The binder covers a patch of a bacterial ribosomal protein where short helices meet neighbouring loops. Prolines, methionines and glycines make much of this surface nonpolar, with charged and polar side chains around it.

Target sequence: MVLPEGTGKNVRVAVFAQNEKVEEAKKAGADIVGLEDLASDIKSGKLDFDLLIATPDTMRVVGTLGQVLGPRGLMPNPKVGTVTSDVAEAVKNGKSGQIQFRTDKSGMCTVQWGRQSFLPINLNLT

The starting design is a minibinder of 83 residues: SDPEVFRLADEVGEVWEEVDRTSEPDDELLRRTRRLLRRVRAKLARTSPKDAGARMFLRILADMLEVLIEKLERRRAAAAHNQ

Folding the sequences together gives this model.
């Protein structure tokens, strides 16, 4: 499938979720969804993802992972939308390359300001 | 290892759910959320620098509450404008 959905193919998205949010995350295309098992993998150094999203109710588990996640820049953050109740939107944003800039380290790639598809303005945010 | 940090995290999650359950302004919920933010910030100020994990966690909790406060304030402002 060569649809835009495939544009997030290189972005592996993991989600901390429980209850009905697990299915929401899976349906949105999350590569990994879990709670204690995902936390255990992270503690052991298994980080097979590029982006980590968490629901607010799982943050008490995620908070114990700061020593591993912090230095790698993977800690979920509500200010950029990776701590959220709307996991489906967050996963889709991650998969579509809206990780801020994502693909344009030189500032002239096809992706701009995350959701747009043109030139970026990337001074102090992504 | 600090039970207060985990209680704060639980309270933050509960407030987040309450904010999600409605789109109506709620002055009492706004006051509760602001009070919780003060408690989180006070705990952060008393947390040892050697406990970098707890400090990072507390900062994230504060950020969560700031997002909620902004949302609650926008609801209040919108309701006052549309009265």
């Amino acid at each position: 499938m060569v649809l835009p959905e495939g544009t997030g193919k290189n972005v592996r998205v993991a989600v901390f979720a429980q209850n009905e949010k697990v299915e929401e995350a899976k349906k949105a295309g999350a590569d990994i969804v879990g709670l204690e098992d995902l936390a255990s993998d992270i503690k052991s150094g298994k980080l097979d993802f590029d982006l980590l999203i968490a629901t607010p109710d799982t943050m008490r588990v995620v908070g114990t992972l700061g020593q591993v996640l912090g230095p790698r820049g993977l800690m979920p953050n509500p200010k950029v939308g990776t701590v959220t109740s709307d996991v489906a939107e967050a996963v889709k944003n991650g998969k579509s390359g809206q990780i801020q800039f994502r693909t344009d380290k030189s500032g002239m790639c096809t992706v701009q300001w995350g959701r747009q598809s043109f030139l970026p303005i990337n001074l102090n945010l992504t | 290892s600090d039970p207060e940090v985990f209680r704060l995290a639980d309270e933050v999650g509960e407030v987040w759910e309450e904010v999600d359950r409605t789109s109506e302004p709620d002055d009492e919920l706004l006051r509760r959320t602001r009070r919780l933010l003060r408690r989180v910030r006070a705990k952060l100020a008393r947390t040892s620098p050697k406990d970098a994990g707890a400090r990072m966690f507390l900062r994230i909790l504060a950020d969560m509450l700031e997002v909620l406060i902004e949302k609650l304030e926008r609801r209040r402002a919108a309701a006052a404008h549309n009265q």

In the starting complex, the binder's helix 1 runs past target R60 and reaches P56, P78 and S85. Its helix 3 lies across target M59, G63, G66, G70 and M75, continuing to P78, K79 and V83. All structures and effects described here come from computational predictions of the interface, not from measurements. Each round mutates the parent, meaning the best design so far, and is compared with it.

## Round 1: F6V

Binder F6, in helix 1, rests against target R60 and T64. If it is replaced by valine, the binder is predicted to hold the target just as strongly.

V6 makes no lasting contact with the target, while binder D63 gains a salt bridge to target K79. The aromatic ring appears dispensable, but the starting design remains the parent.

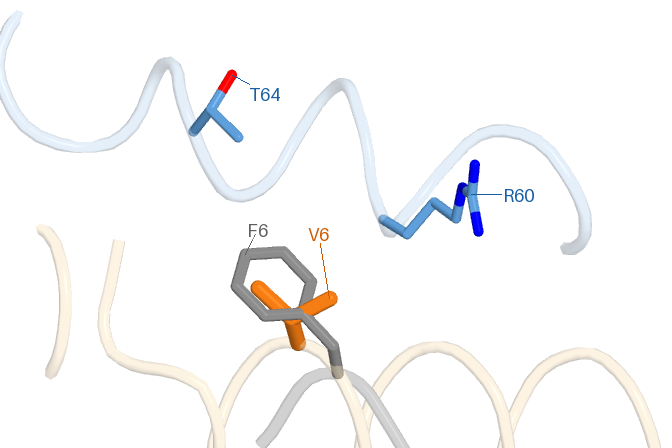
F6V beside target R60 and T64, with the old side chain in gray, the new one in orange and target residues in blue. In every panel, a dashed line is a polar contact in that particular model; the text goes by what most predictions agree on, which may be fewer bonds.

## Round 2: F57L

Here F57L is examined, at a helix 3 position that covers target M59, R60 and G63. Predicted binding is essentially unaffected.

Of those partners, L57 keeps only G63. Binder I60 now reaches target P78, and binder W16 loses its hydrogen bond to target S85. A smaller hydrophobic side chain seems adequate here, and the parent keeps F57.

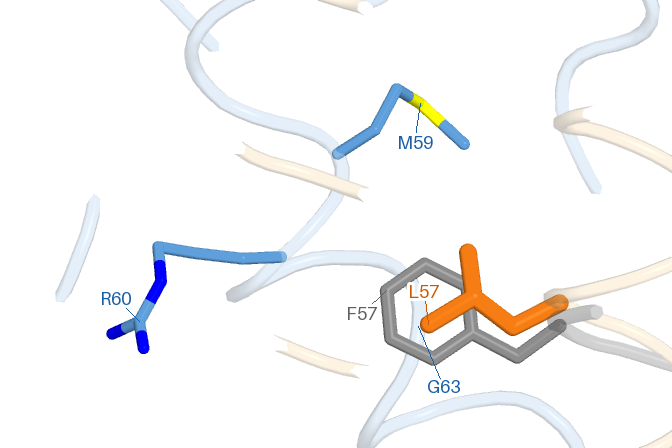
F57L with target M59, R60 and G63.

## Round 3: F6G

This mutation removes the whole side chain that leans on target R60 and T64. When introduced into the binder, F6G improves predicted binding.

G6 only grazes R60. Binder D10 stops packing against R60 but keeps its salt bridge, and binder D63 pairs with target K79. That pair also appeared with valine, without benefit, so it is unlikely to be the whole explanation. Removing bulk may let helix 1 settle more comfortably beside the arginine. The F6G design becomes the parent.

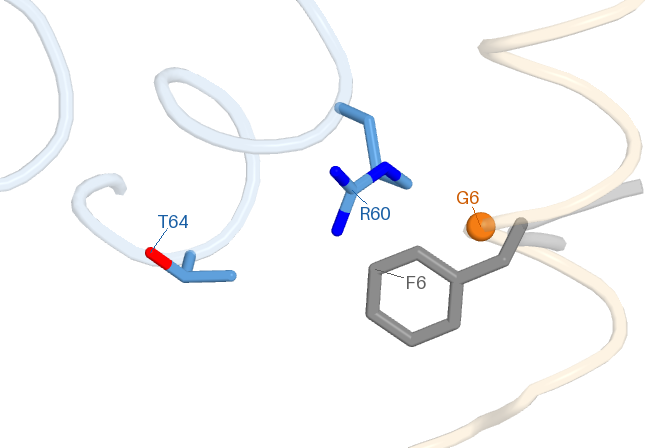
F6G with target R60 and T64.

## Round 4: G6D and E17H

Binder G6 skims target R60, and binder E17 sits near the like charge of target D57. Should G6D and E17H be adopted, the target is expected to be held about equally tightly.

D6 lies against R60, H17 has no stable partner, and the hydrogen bond from binder W16 to target S85 disappears. Placing an acid near arginine and removing a repulsion both sound helpful, yet together they bring no net gain. Neither is kept.

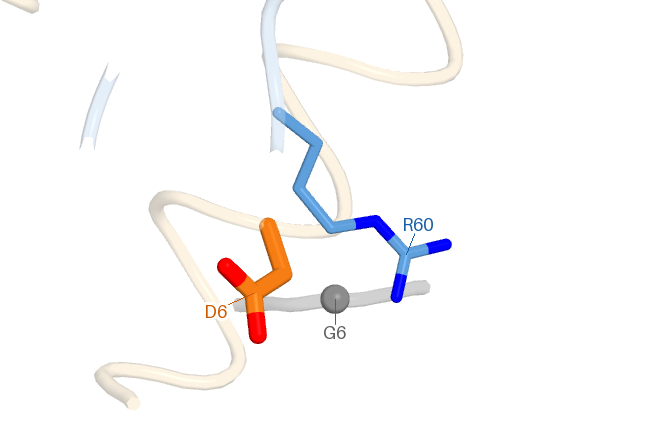
G6D with target R60.

## Round 5: A9N and D10V

Binder A9 sits against target R60, and D10 forms a salt bridge with the same arginine. With A9N and D10V in place, predicted binding is far weaker than for the parent.

N9 still touches R60, but V10 loses contact with the target. Valine cannot accept hydrogen bonds from arginine through its side chain, which is a plausible cause. Asparagine may also fit poorly in the space alanine occupied, and this round cannot separate the two effects. Both mutations are discarded.

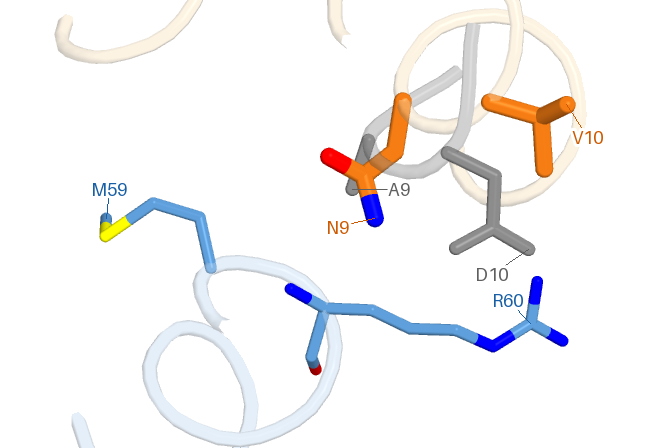
A9N and D10V with target M59 and R60.

## Round 6: A78E

Binder A78, toward the end of helix 3, has no regular contact with the target. As a result of A78E, predicted affinity is neither gained nor lost.

E78 is also out of contact, although binder D10 resumes packing against target R60. The added charge is probably too remote to matter, and the parent is unchanged.

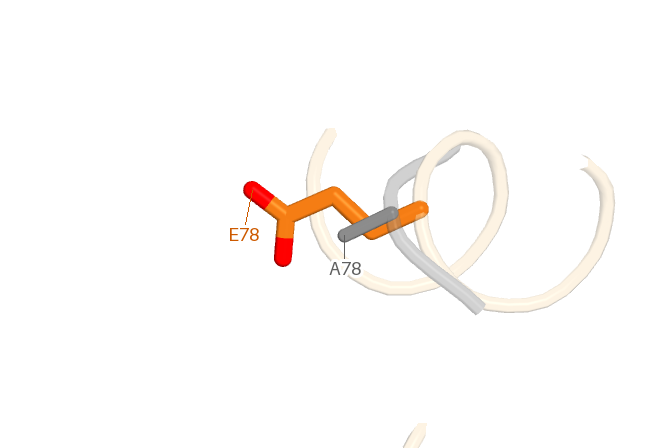
A78E, with no target residue close enough to be drawn.

## Round 7: R75L

Binder R75, also in helix 3, likewise lacks a consistent partner on the target. If the parent is edited by R75L, it is predicted to bind just as strongly.

L75 stays clear of the target, and binder D10 again lies against target R60. A hydrophobic side chain presumably adds little when there is no target surface for it to cover. R75 stays.

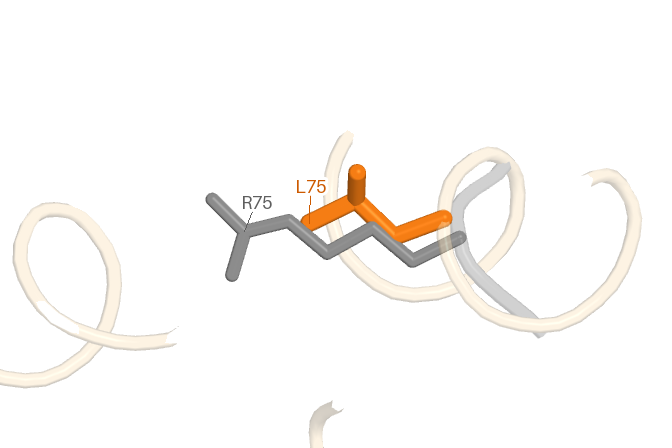
R75L, with the old binder laid onto the new pose and no target residue near enough to draw.

## Round 8: G6Q and M64F

Here G6Q and M64F are examined together. Binder G6 brushes target R60, while M64 in helix 3 nestles among target P56, M59, P78 and V83. Predicted binding is greatly diminished.

Q6 still only brushes R60, and F64 keeps P56 and P78 but loses M59 and V83. Binder W16 and D63 both leave P78, W16 loses its hydrogen bond to S85, and binder I60 and D63 pick up target N77. A rigid ring may be unable to follow a hollow that flexible methionine fills, displacing its neighbours. Glutamine could share the blame, and neither mutation is carried forward.

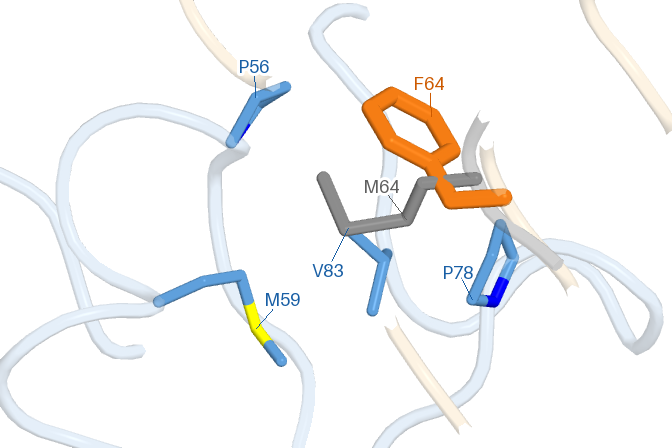
M64F with target P56, M59, P78 and V83.

## Round 9: E17S and M64I

Binder E17 lies near the negative charge of target D57, and M64 fills the space between target P56, M59, P78 and V83. When introduced together, E17S and M64I severely impair predicted binding.

S17 makes no persistent contact. I64 retains P78 and V83 but no longer reaches P56 or M59, and binder W16 shifts from P78 to target V83 and T84. Isoleucine is shorter than methionine and branches near the backbone, so shape may matter here as much as hydrophobicity. A contribution from E17S cannot be excluded. The parent stands.

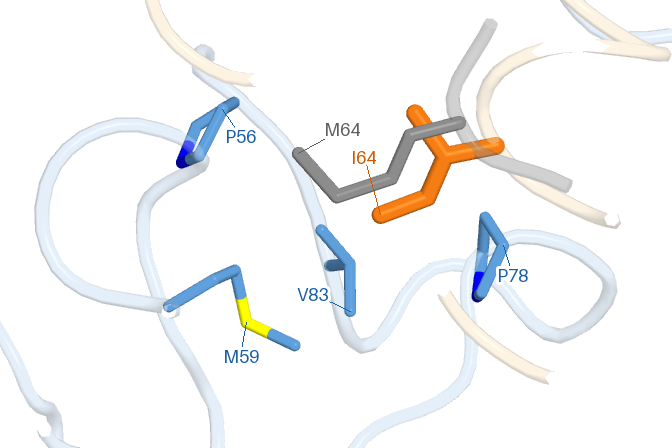
M64I with target P56, M59, P78 and V83.

## Round 10: G6A

Binder G6 makes only glancing contact with target R60. Should G6A be adopted, the modelled complex holds together about equally tightly.

The new methyl group rests on R60. Alanine matches glycine, whereas valine only matched phenylalanine, which suggests that this position favors a small residue. G6 is retained.

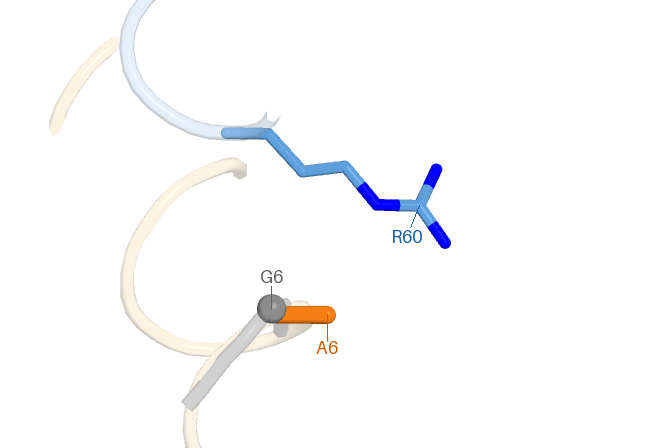
G6A with target R60.

## Round 11: D20R and M64Y

Binder D20 hydrogen-bonds to target S85, and M64 contacts target P56, M59, P78 and V83. With D20R and M64Y in place, binding is predicted to be far weaker than for the parent.

The prediction does not settle on a reliable arrangement of the complex, so no new contacts can be described. Tyrosine would bring a rigid ring and a hydroxyl into a nonpolar hollow, and arginine would replace a short hydrogen-bond acceptor with a long, positive side chain. Either could be responsible, and both are dropped.

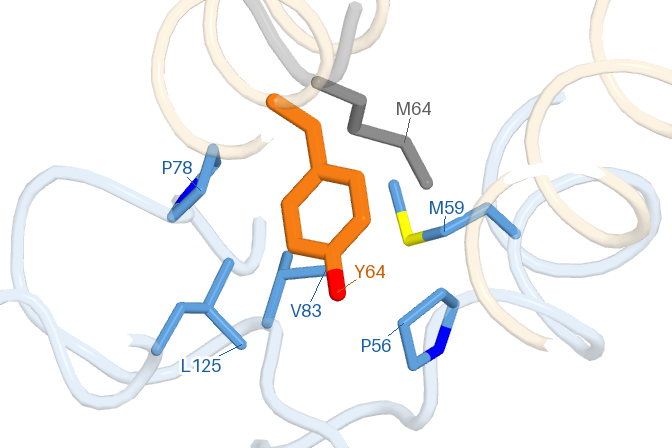
M64Y with target P56, M59, P78, V83 and L125.

## Round 12: G53A and V67L

In helix 3, binder G53 just grazes target G66, and V67 lies against target P78 and K79. As a result of G53A and V67L, predicted affinity is gained.

A53 sits against target G66 and Q67, while L67 contacts P78 alone. Binder D10 regains its packing on target R60, D63 leaves P78, and E66 loses its salt bridge to K79. The alanine methyl may fill a gap over the target's glycine, and both new residues generally favor helices more than those they replace. Neither was tried alone, so the credit belongs to the pair. This design becomes the parent.

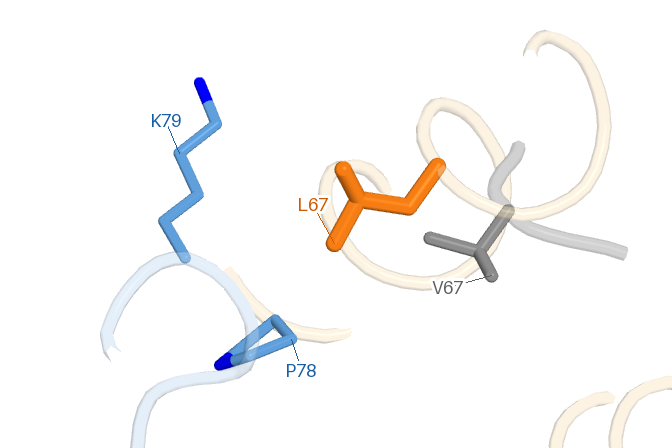
V67L with target P78 and K79.

## Round 13: R7Y and W16I

Binder R7 has only fleeting contact with target R60, whereas W16 covers target P56 and P78 and hydrogen-bonds to S85. If the parent is edited by R7Y and W16I, it is expected to bind much less strongly.

Y7 finds no lasting partner, and I16 keeps only P56. Isoleucine lacks the broad face that suits packing against proline rings, making W16I the likelier cause, although it is not isolated. The S85 hydrogen bond vanished without net cost in rounds 2 and 4, so losing P78 may matter more. Neither mutation is kept.

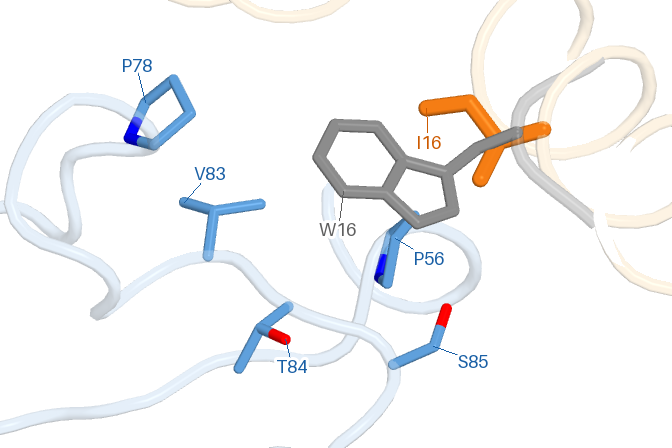
W16I with target P56, P78, V83, T84 and S85.

## Round 14: D10Q and S23N

Here D10Q and S23N are examined. Binder D10 both lies against target R60 and forms a salt bridge with it, while S23 is in a loop with no steady partner. Computed binding is essentially unaffected.

Q10 hydrogen-bonds to R60, and N23 stays out of contact. Set beside the valine of round 5, this suggests that position 10 needs a polar partner for the arginine, though not necessarily a charged one. The parent is unchanged.

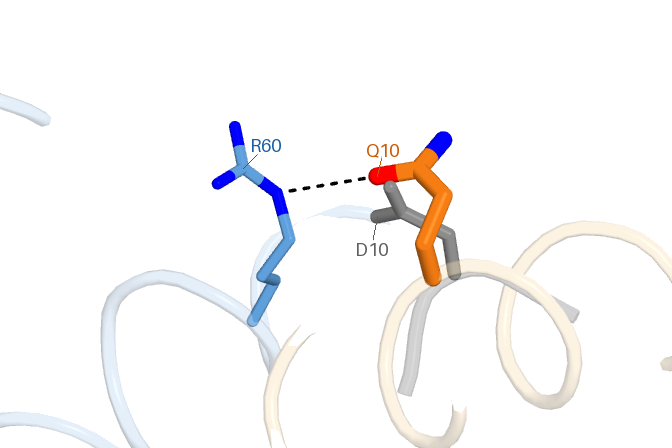
D10Q with target R60.

## Round 15: D63E and L67R

Binder D63 touches target K79 and pairs with its charge, and L67 rests on target P78. When introduced together, D63E and L67R have no appreciable effect on predicted binding.

E63 and R67 each lie against both P78 and K79, but the salt bridge is gone. The carbon stems of these longer side chains may provide enough packing to compensate. D63 and L67 remain.

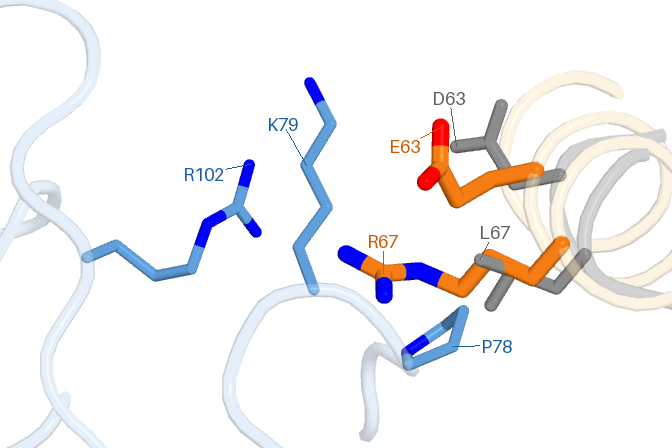
D63E and L67R with target P78, K79 and R102.

## Round 16: R7Q

Binder R7 sits at the fringe of the interface, just brushing target R60. Should R7Q be adopted, the target is predicted to be held equally tightly.

Q7 makes the same marginal contact. Removing a positive charge near R60 brings no evident benefit, probably because the two side chains hardly meet. The parent keeps R7.

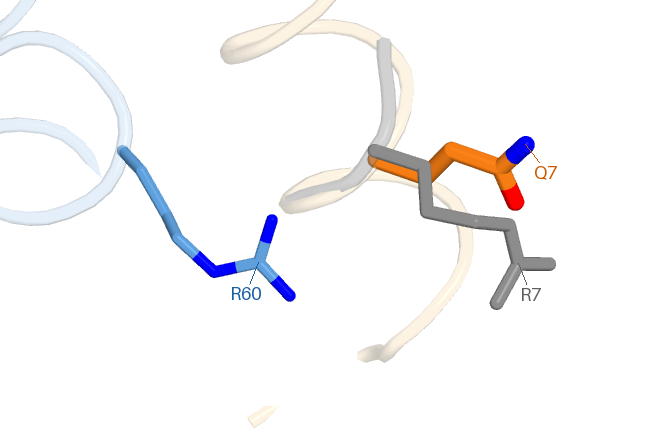
R7Q with target R60.

## The resulting design

The best design overall is the one from round 12, carrying F6G, G53A and V67L. It is predicted to bind more strongly than the starting design, with a confidently modelled interface in which the backbone of binder G6 hydrogen-bonds to target R60.

Final sequence: SDPEVGRLADEVGEVWEEVDRTSEPDDELLRRTRRLLRRVRAKLARTSPKDAAARMFLRILADMLELLIEKLERRRAAAAHNQ

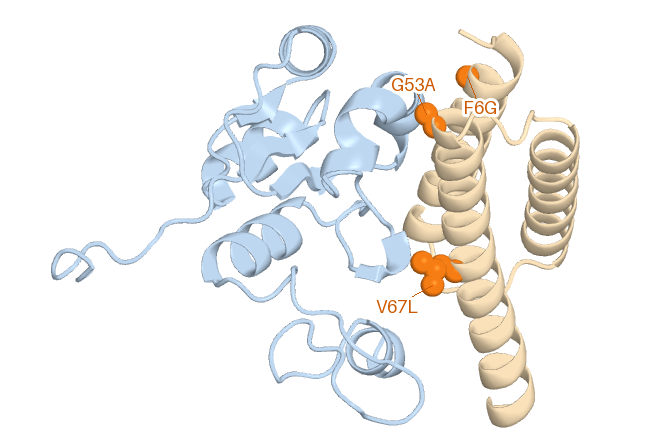
The final complex, with the target in pale blue, the binder in pale orange and side chains that differ from the start as orange spheres.

## What this target wants

The predictions favor a nonpolar core built on binder M64 and W16. Flexible methionine fits among target P56, M59, P78 and V83, while tryptophan spans both prolines. Every design that replaced either residue had much weaker predicted binding, although each also carried a second mutation. Binder M56, F57 and I60 extend this surface over target G63, G66, G70 and M75, with leucine tolerated at 57. Alanine at 53 and leucine at 67 are favored as a pair.

Around target R60, the predictions favor glycine or alanine at binder position 6 and a hydrogen-bond acceptor such as aspartate or glutamine at 10. The salt bridges to target K79 appear negotiable, and changes at binder positions 75 and 78, away from the interface, offer little.

The models argue against a bulky ring at position 6 and, more tentatively, against aromatic or branched replacements for M64, a smaller side chain at 16, and combining asparagine at 9 with a nonpolar residue at 10.